Scientist: The target is a bacterial toxin of the RelE/ParE family, from a type II toxin-antitoxin system. The site is a mostly helical surface, and the binder is a nanobody, numbered sequentially along its chain.

The target sequence is: MSLAIQKAEFFKQDYATRFAWYVDEAGPEVARRFQAVLDKSLNKLATRPDLGRPRHFRNPRLQGLRSLPVERPFNKLLIFYRADTELLHAVRLIHGARDLPRRLAEPPATE

The starting design is: QVQLVETGGGLVQAGGSLRLSCAASGSTSDILFLGWFRQAPGKEREFVATILWLGDRTYYADSVKGRFTISRDNGKNMVYLQMHSLKPEDTAIYYCAATLFGIGSGSDFYQYWGQGTQVTVSS

Folding the sequences together gives this model.
Amino acid sequence: MSLAIQKAEFFKQDYATRFAWYVDEAGPEVARRFQAVLDKSLNKLATRPDLGRPRHFRNPRLQGLRSLPVERPFNKLLIFYRADTELLHAVRLIHGARDLPRRLAEPPATE
Amino acid sequence: QVQLVETGGGLVQAGGSLRLSCAASGSTSDILFLGWFRQAPGKEREFVATILWLGDRTYYADSVKGRFTISRDNGKNMVYLQMHSLKPEDTAIYYCAATLFGIGSGSDFYQYWGQGTQVTVSS
Repeated sequence: MSLAIQKAEFFKQDYATRFAWYVDEAGPEVARRFQAVLDKSLNKLATRPDLGRPRHFRNPRLQGLRSLPVERPFNKLLIFYRADTELLHAVRLIHGARDLPRRLAEPPATE
Repeated sequence: QVQLVETGGGLVQAGGSLRLSCAASGSTSDILFLGWFRQAPGKEREFVATILWLGDRTYYADSVKGRFTISRDNGKNMVYLQMHSLKPEDTAIYYCAATLFGIGSGSDFYQYWGQGTQVTVSS
């Protein structure tokens, strides 16, 4: 049983920004691998949404989030998501670093 | 599922200009890149230019840098290729192509293609 995947607008922007970064820094072949591995990670979560670690932030807007690293070799990027009985909601895609509550609450970097 | 329709091709003299348009319809909210390829008779299809849908990042083949400009229309699902200083070597069928989020199981990066529009540059 696999949940349908919905991607939030900020998730799409996070993804597009990271994809472009890989094109610029590592070339289009690495960027294509990133896309494929990310898609595989999302499909895995859609099948087993309990794989991610529950996150407990104080901000009410961040309640109910789980996180899972993207599969290797892109495992420094974290998928933040929620799941219900029908849908996997991909919420953000953020490089694992300090200050996650602030970064999760702010818009994706545009430049 | 995305449909792509190209317009704007035609016959033009060397040194001239043309603007190609690509209209996208269907699941356009999932587009990651929308771009242009071309294929001359007897040659492999080659990359021309592409634009990141959720930003202003553009990428060009070396053979067209400085002569071609890709742009998109905010609020419409349209991408344009403005071509200047056209050369006979630019003669080809030009294809609009798209890559979407979440369609990464195939080997090809661009999975949706238009029917193509002919550009002919005469001397």

How do they meet?

Colleague: All structures and outcomes here are computed predictions, with nothing measured in a lab. In the binder's CDR1 loop, L32 rests against target Y15, A16 and F19, F33 also meets F19, and S29 and D30 engage target K12. In CDR2, L52 touches target A16, and R57 forms a salt bridge with target D24. CDR3 reaches across to target R32 and D39. This design is the first incumbent, the running best that each trial builds on and is compared with.

Scientist: What does the substitution D56T in CDR2 do?

Colleague: It ranks about the same, so D56 stays. Neither aspartate nor threonine touches the target steadily, which may be why the charge matters little.

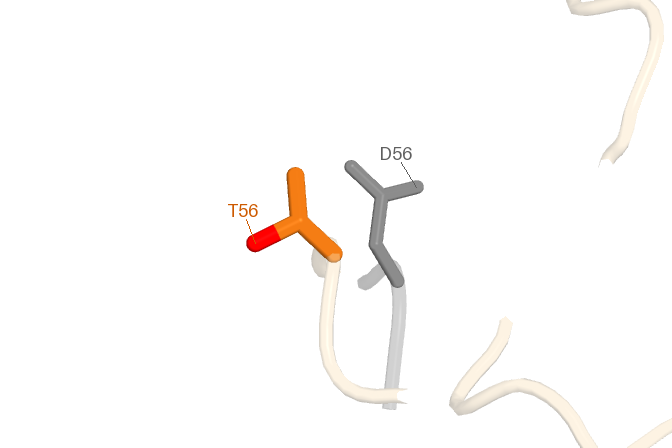
Binder D56T, old side chain gray and new orange, with no target residue (blue in other close-ups) near enough to draw. Here and below, any dashes link polar atoms that lie close in one sampled model; a bond that most other predictions lack is treated as absent in the text.

Scientist: And I103G, in CDR3?

Colleague: That ranks worse. Binder I103 only grazes target D39, yet the variant cannot be placed confidently. So light a contact does not explain the loss.

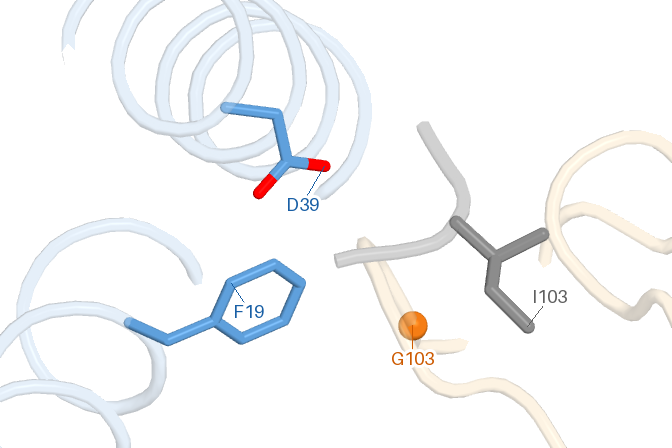
Binder I103G laid onto the earlier pose, with target F19 and D39.

Scientist: What about I103G together with nearby F101M?

Colleague: The pair is predicted to impair binding. Binder F101 lies against target K12 and Y15, but the variant has no reliable pose to show what methionine does there.

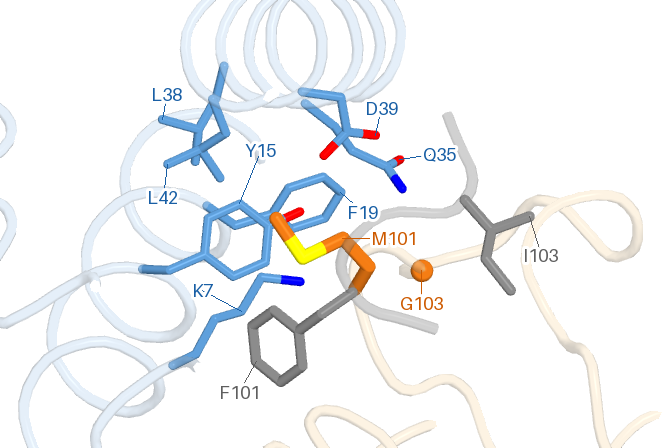
Binder F101M and I103G, with target residues including Y15 and D39.

Scientist: How do L32W and F33L fare in CDR1?

Colleague: They rank worse. The original side chains cover the hydrophobic patch around target F19, and with their replacements the placement becomes uncertain. Shape may matter as well as hydrophobicity, though neither substitution can be blamed alone.

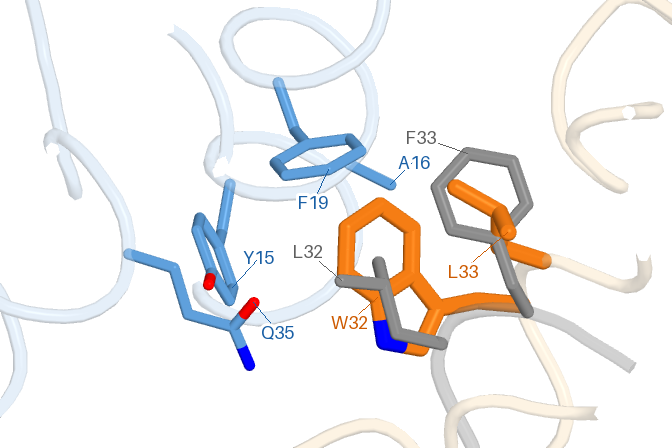
Binder L32W and F33L, with target Y15, A16, F19 and Q35.

Scientist: Suppose L54D in CDR2 accompanies F109L in CDR3?

Colleague: Expect a weaker binder. Binder L54 leans on target K12 and Q13, and F109 on target F19 and R32, while the variant finds no convincing fit. Either placing a charge at a packed position or losing the aromatic ring could be costly.

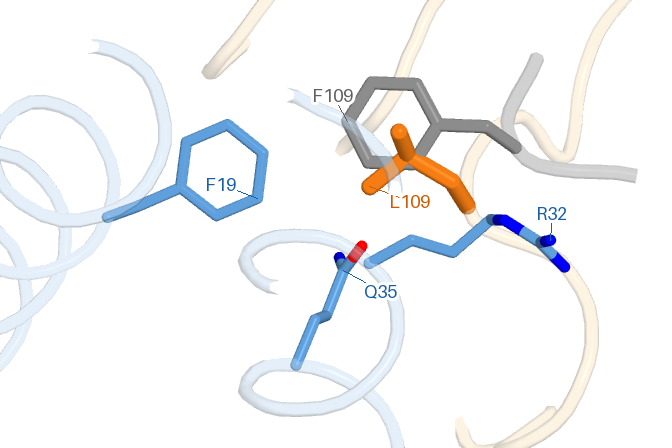
Binder F109L, with target F19, R32 and Q35.

Scientist: What happens with G104W in CDR3?

Colleague: It ranks worse. The glycine backbone hydrogen-bonds to target D39, whereas tryptophan leaves the pose in doubt. Its bulk may not suit this part of the loop.

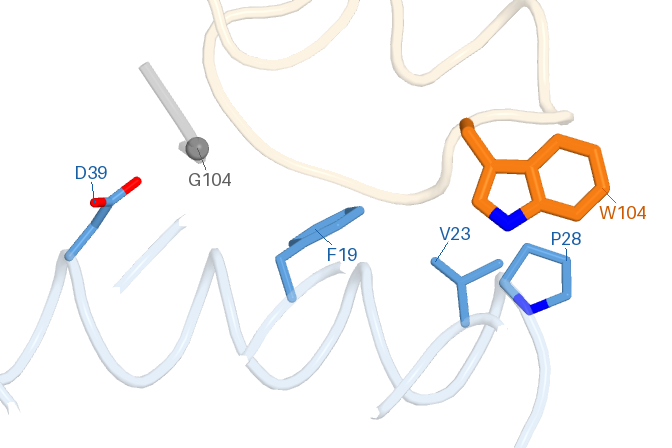
Binder G104W laid onto the earlier pose, with target F19, V23, P28 and D39.

Scientist: And Y59L in CDR2?

Colleague: Binding is predicted to suffer. Tyrosine sits against target V23 and hydrogen-bonds to D24. Leucine's side chain cannot make that bond, which may be why no dependable pose emerges.

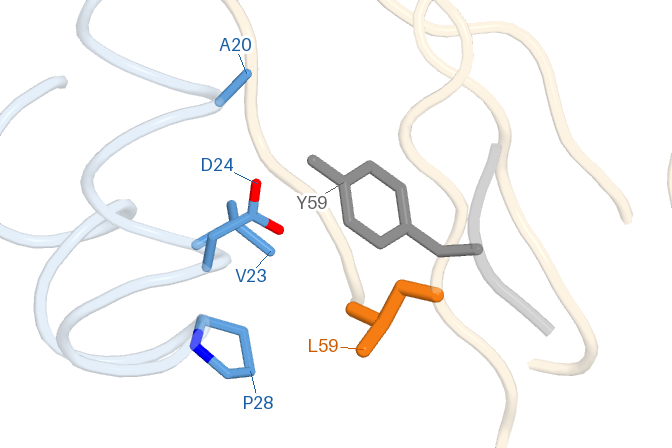
Binder Y59L, with target A20, V23, D24 and P28.

Scientist: What of T99S in CDR3?

Colleague: This trial also ranks worse. Threonine merely brushes target Q35, so the contacts do not explain why serine leaves the placement unsure. The missing methyl group might support the loop's shape.

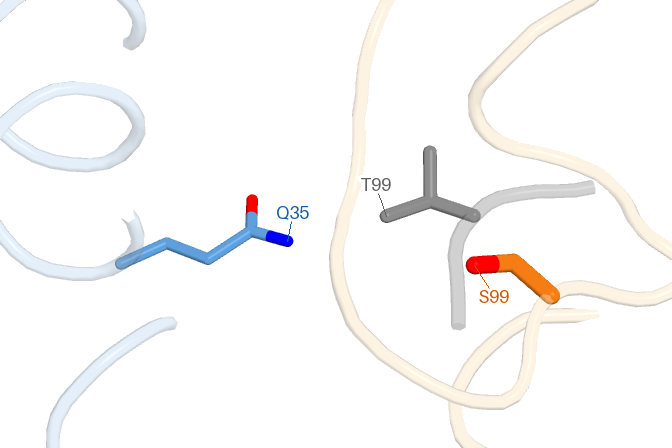
Binder T99S, with target Q35.

Scientist: How about F33P with L54G?

Colleague: That is expected to be a weaker binder, with no trustworthy pose. It loses the side chains that meet target F19, K12 and Q13. Proline also restricts a backbone while glycine loosens it, so either packing or loop shape could be responsible.

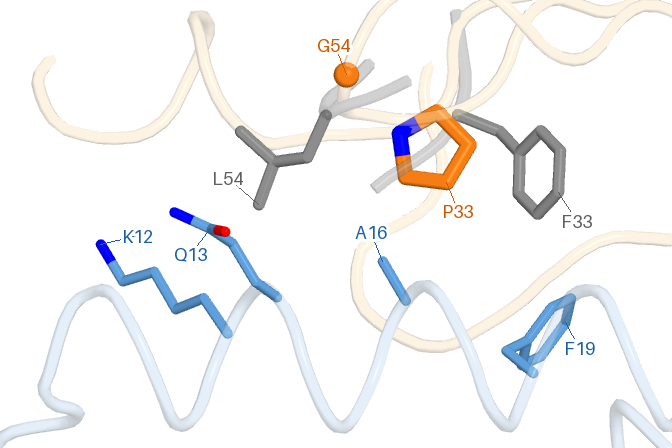
Binder F33P and L54G laid onto the earlier pose, with target K12, Q13, A16 and F19.

Scientist: And F101M with G104S?

Colleague: This ranks far better and becomes the incumbent. Methionine keeps the packing against target K12 and Y15. Serine loses glycine's backbone bond to target D39 and has no steady contact in this model, while binder L52 now reaches target A20. The interface may settle more favorably, but neither substitution can take the credit alone.

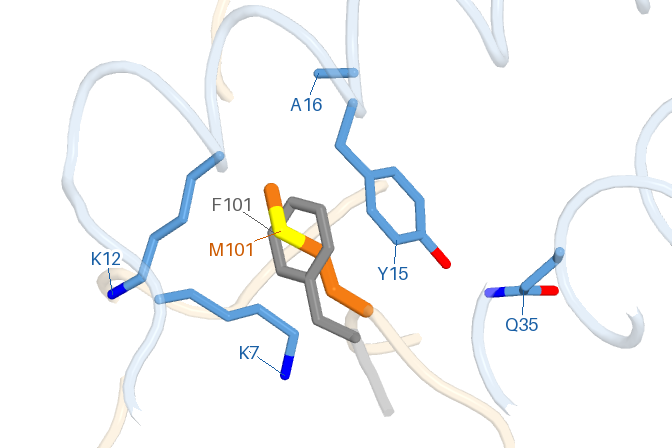
Binder F101M, with target residues including K12 and Y15.

Scientist: From there, what does G102D do in CDR3?

Colleague: The ranking hardly moves, so G102 stays. A backbone hydrogen bond to target Y15 gives way to a salt bridge with target K7, possibly an even trade.

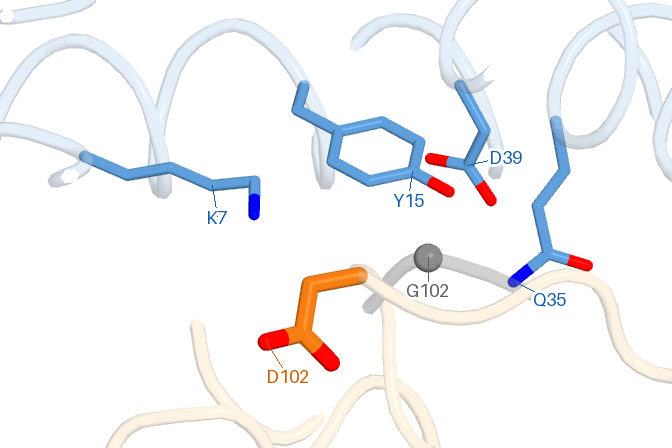
Binder G102D, with target K7, Y15, Q35 and D39.

Scientist: What about L54I?

Colleague: It is predicted to impair binding. Leucine meets target K12 and Q13, whereas isoleucine meets Q13 and A16. The two are equal in size, so branching nearer the backbone probably fits less well, giving up contact with the lysine.

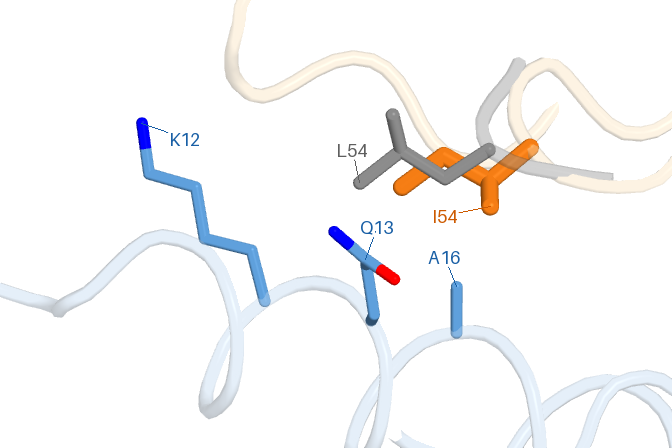
Binder L54I, with target K12, Q13 and A16.

Scientist: How do S107Q and F109D fare in CDR3?

Colleague: They rank worse. Binder S107 bonds to target R32 through the backbone, and F109 lies against target F19 and R32. Neither replacement holds a steady contact, although binder R57 gains one with target E111. Aspartate might seem a natural partner for arginine, but no salt bridge appears.

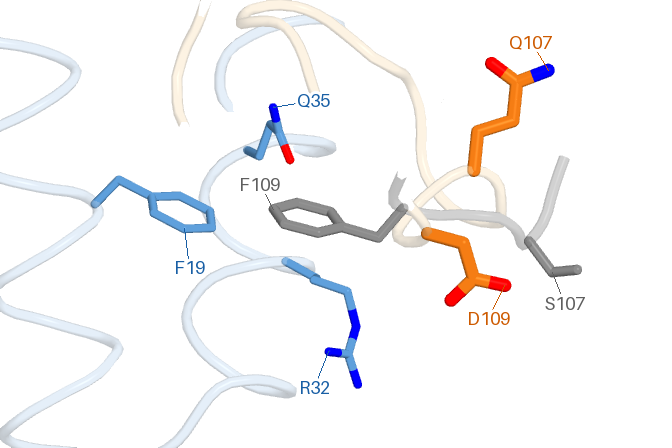
Binder S107Q and F109D, with target F19, R32 and Q35.

Scientist: Suppose M101F is combined with I103L?

Colleague: A far weaker binder is expected. Phenylalanine touches target K7 as well as K12 and Y15. However, the incumbent's I103 nestles against target Q35 and A36, while leucine only skims D39, and binder L52 loses target A20. Those losses may outweigh the gain, though the substitutions' effects cannot be separated.

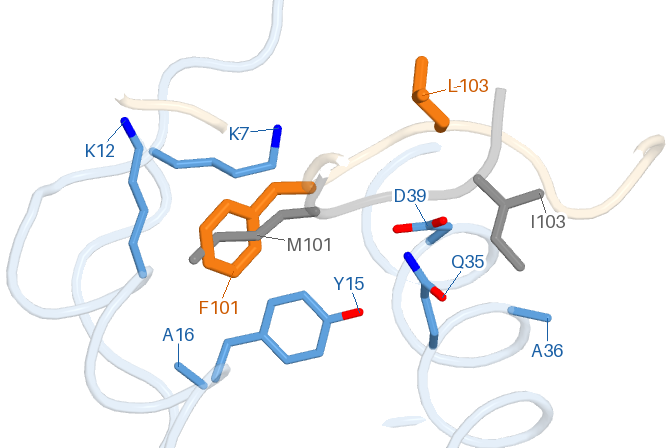
Binder M101F and I103L, with target residues including K7, Y15, Q35 and D39.

Scientist: And Y59M with F109Y?

Colleague: They rank far worse, leaving the pose unresolved. Methionine lacks the hydroxyl for bonding to target D24, and tyrosine adds one to the ring that meets target F19 and R32. Either could be at fault.

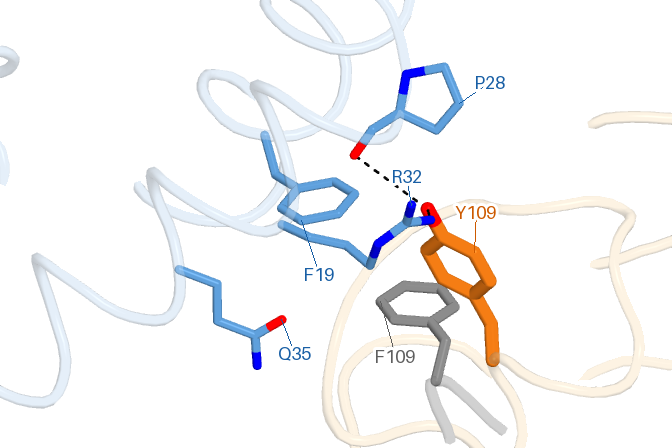
Binder F109Y, with target F19, P28, R32 and Q35.

Scientist: What does I103G do on this incumbent?

Colleague: Here it is predicted to improve binding, and it is carried forward. Glycine gives up the packing against target Q35 and A36 and scarcely reaches D39, so those contacts do not explain the gain. The same substitution ranks worse on the starting design, alone or with F101M, which suggests that flexibility here helps only once binder position 104 is serine.

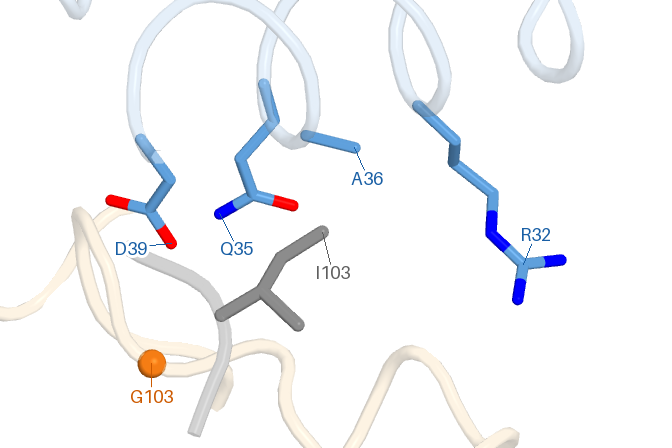
Binder I103G, with target R32, Q35, A36 and D39.

Scientist: And S105G, in the same loop?

Colleague: Predicted binding is essentially unchanged, so S105 stays. Neither residue has a steady partner on the target, and a new contact between binder M101 and target K7 brings no clear benefit.

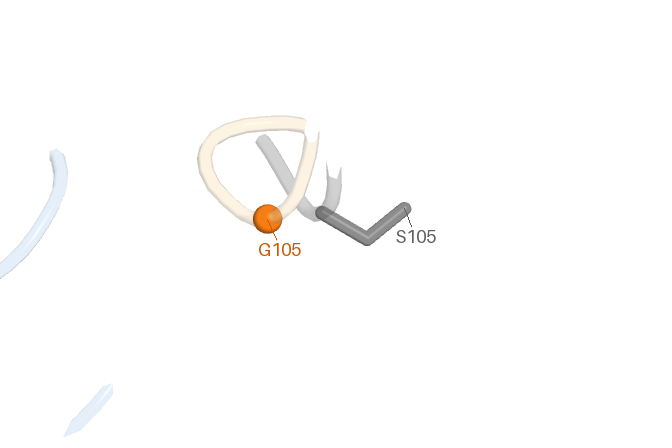
Binder S105G, with no target residue near enough to draw.

Scientist: Which design is best overall?

Colleague: The one carrying F101M, I103G and G104S: QVQLVETGGGLVQAGGSLRLSCAASGSTSDILFLGWFRQAPGKEREFVATILWLGDRTYYADSVKGRFTISRDNGKNMVYLQMHSLKPEDTAIYYCAATLMGGSSGSDFYQYWGQGTQVTVSS

It ranks far better than the start, with moderate confidence in its predicted interface. In this model, binder S104 hydrogen-bonds to target D39, and binder L100 makes a backbone bond to target Q35.

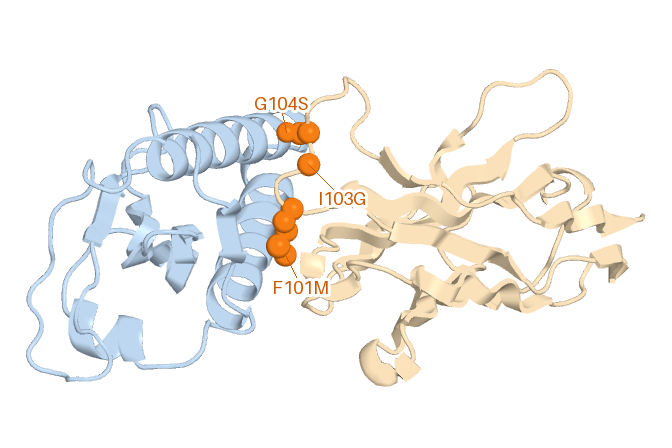
The final complex, target pale blue and binder pale orange, with side chains that differ from the start as orange spheres.

Scientist: So what does this target want from a binder?

Colleague: The predictions favor hydrophobic cover over target Y15, A16, F19 and A20, supplied by binder L32, F33, L52 and F109. They prefer leucine to isoleucine at binder position 54, and tyrosine at 59, where it both packs and hydrogen-bonds. Binder D30 and R57 complement the charges of target K12 and D24, though no trial tests them.

In CDR3, they favor methionine at 101, glycine at 103 and serine at 104 as a combination, with threonine kept at 99. They disfavor tryptophan at 104, glycine at 103 while 104 is also glycine, and the paired substitutions that disturb the side chains around target F19.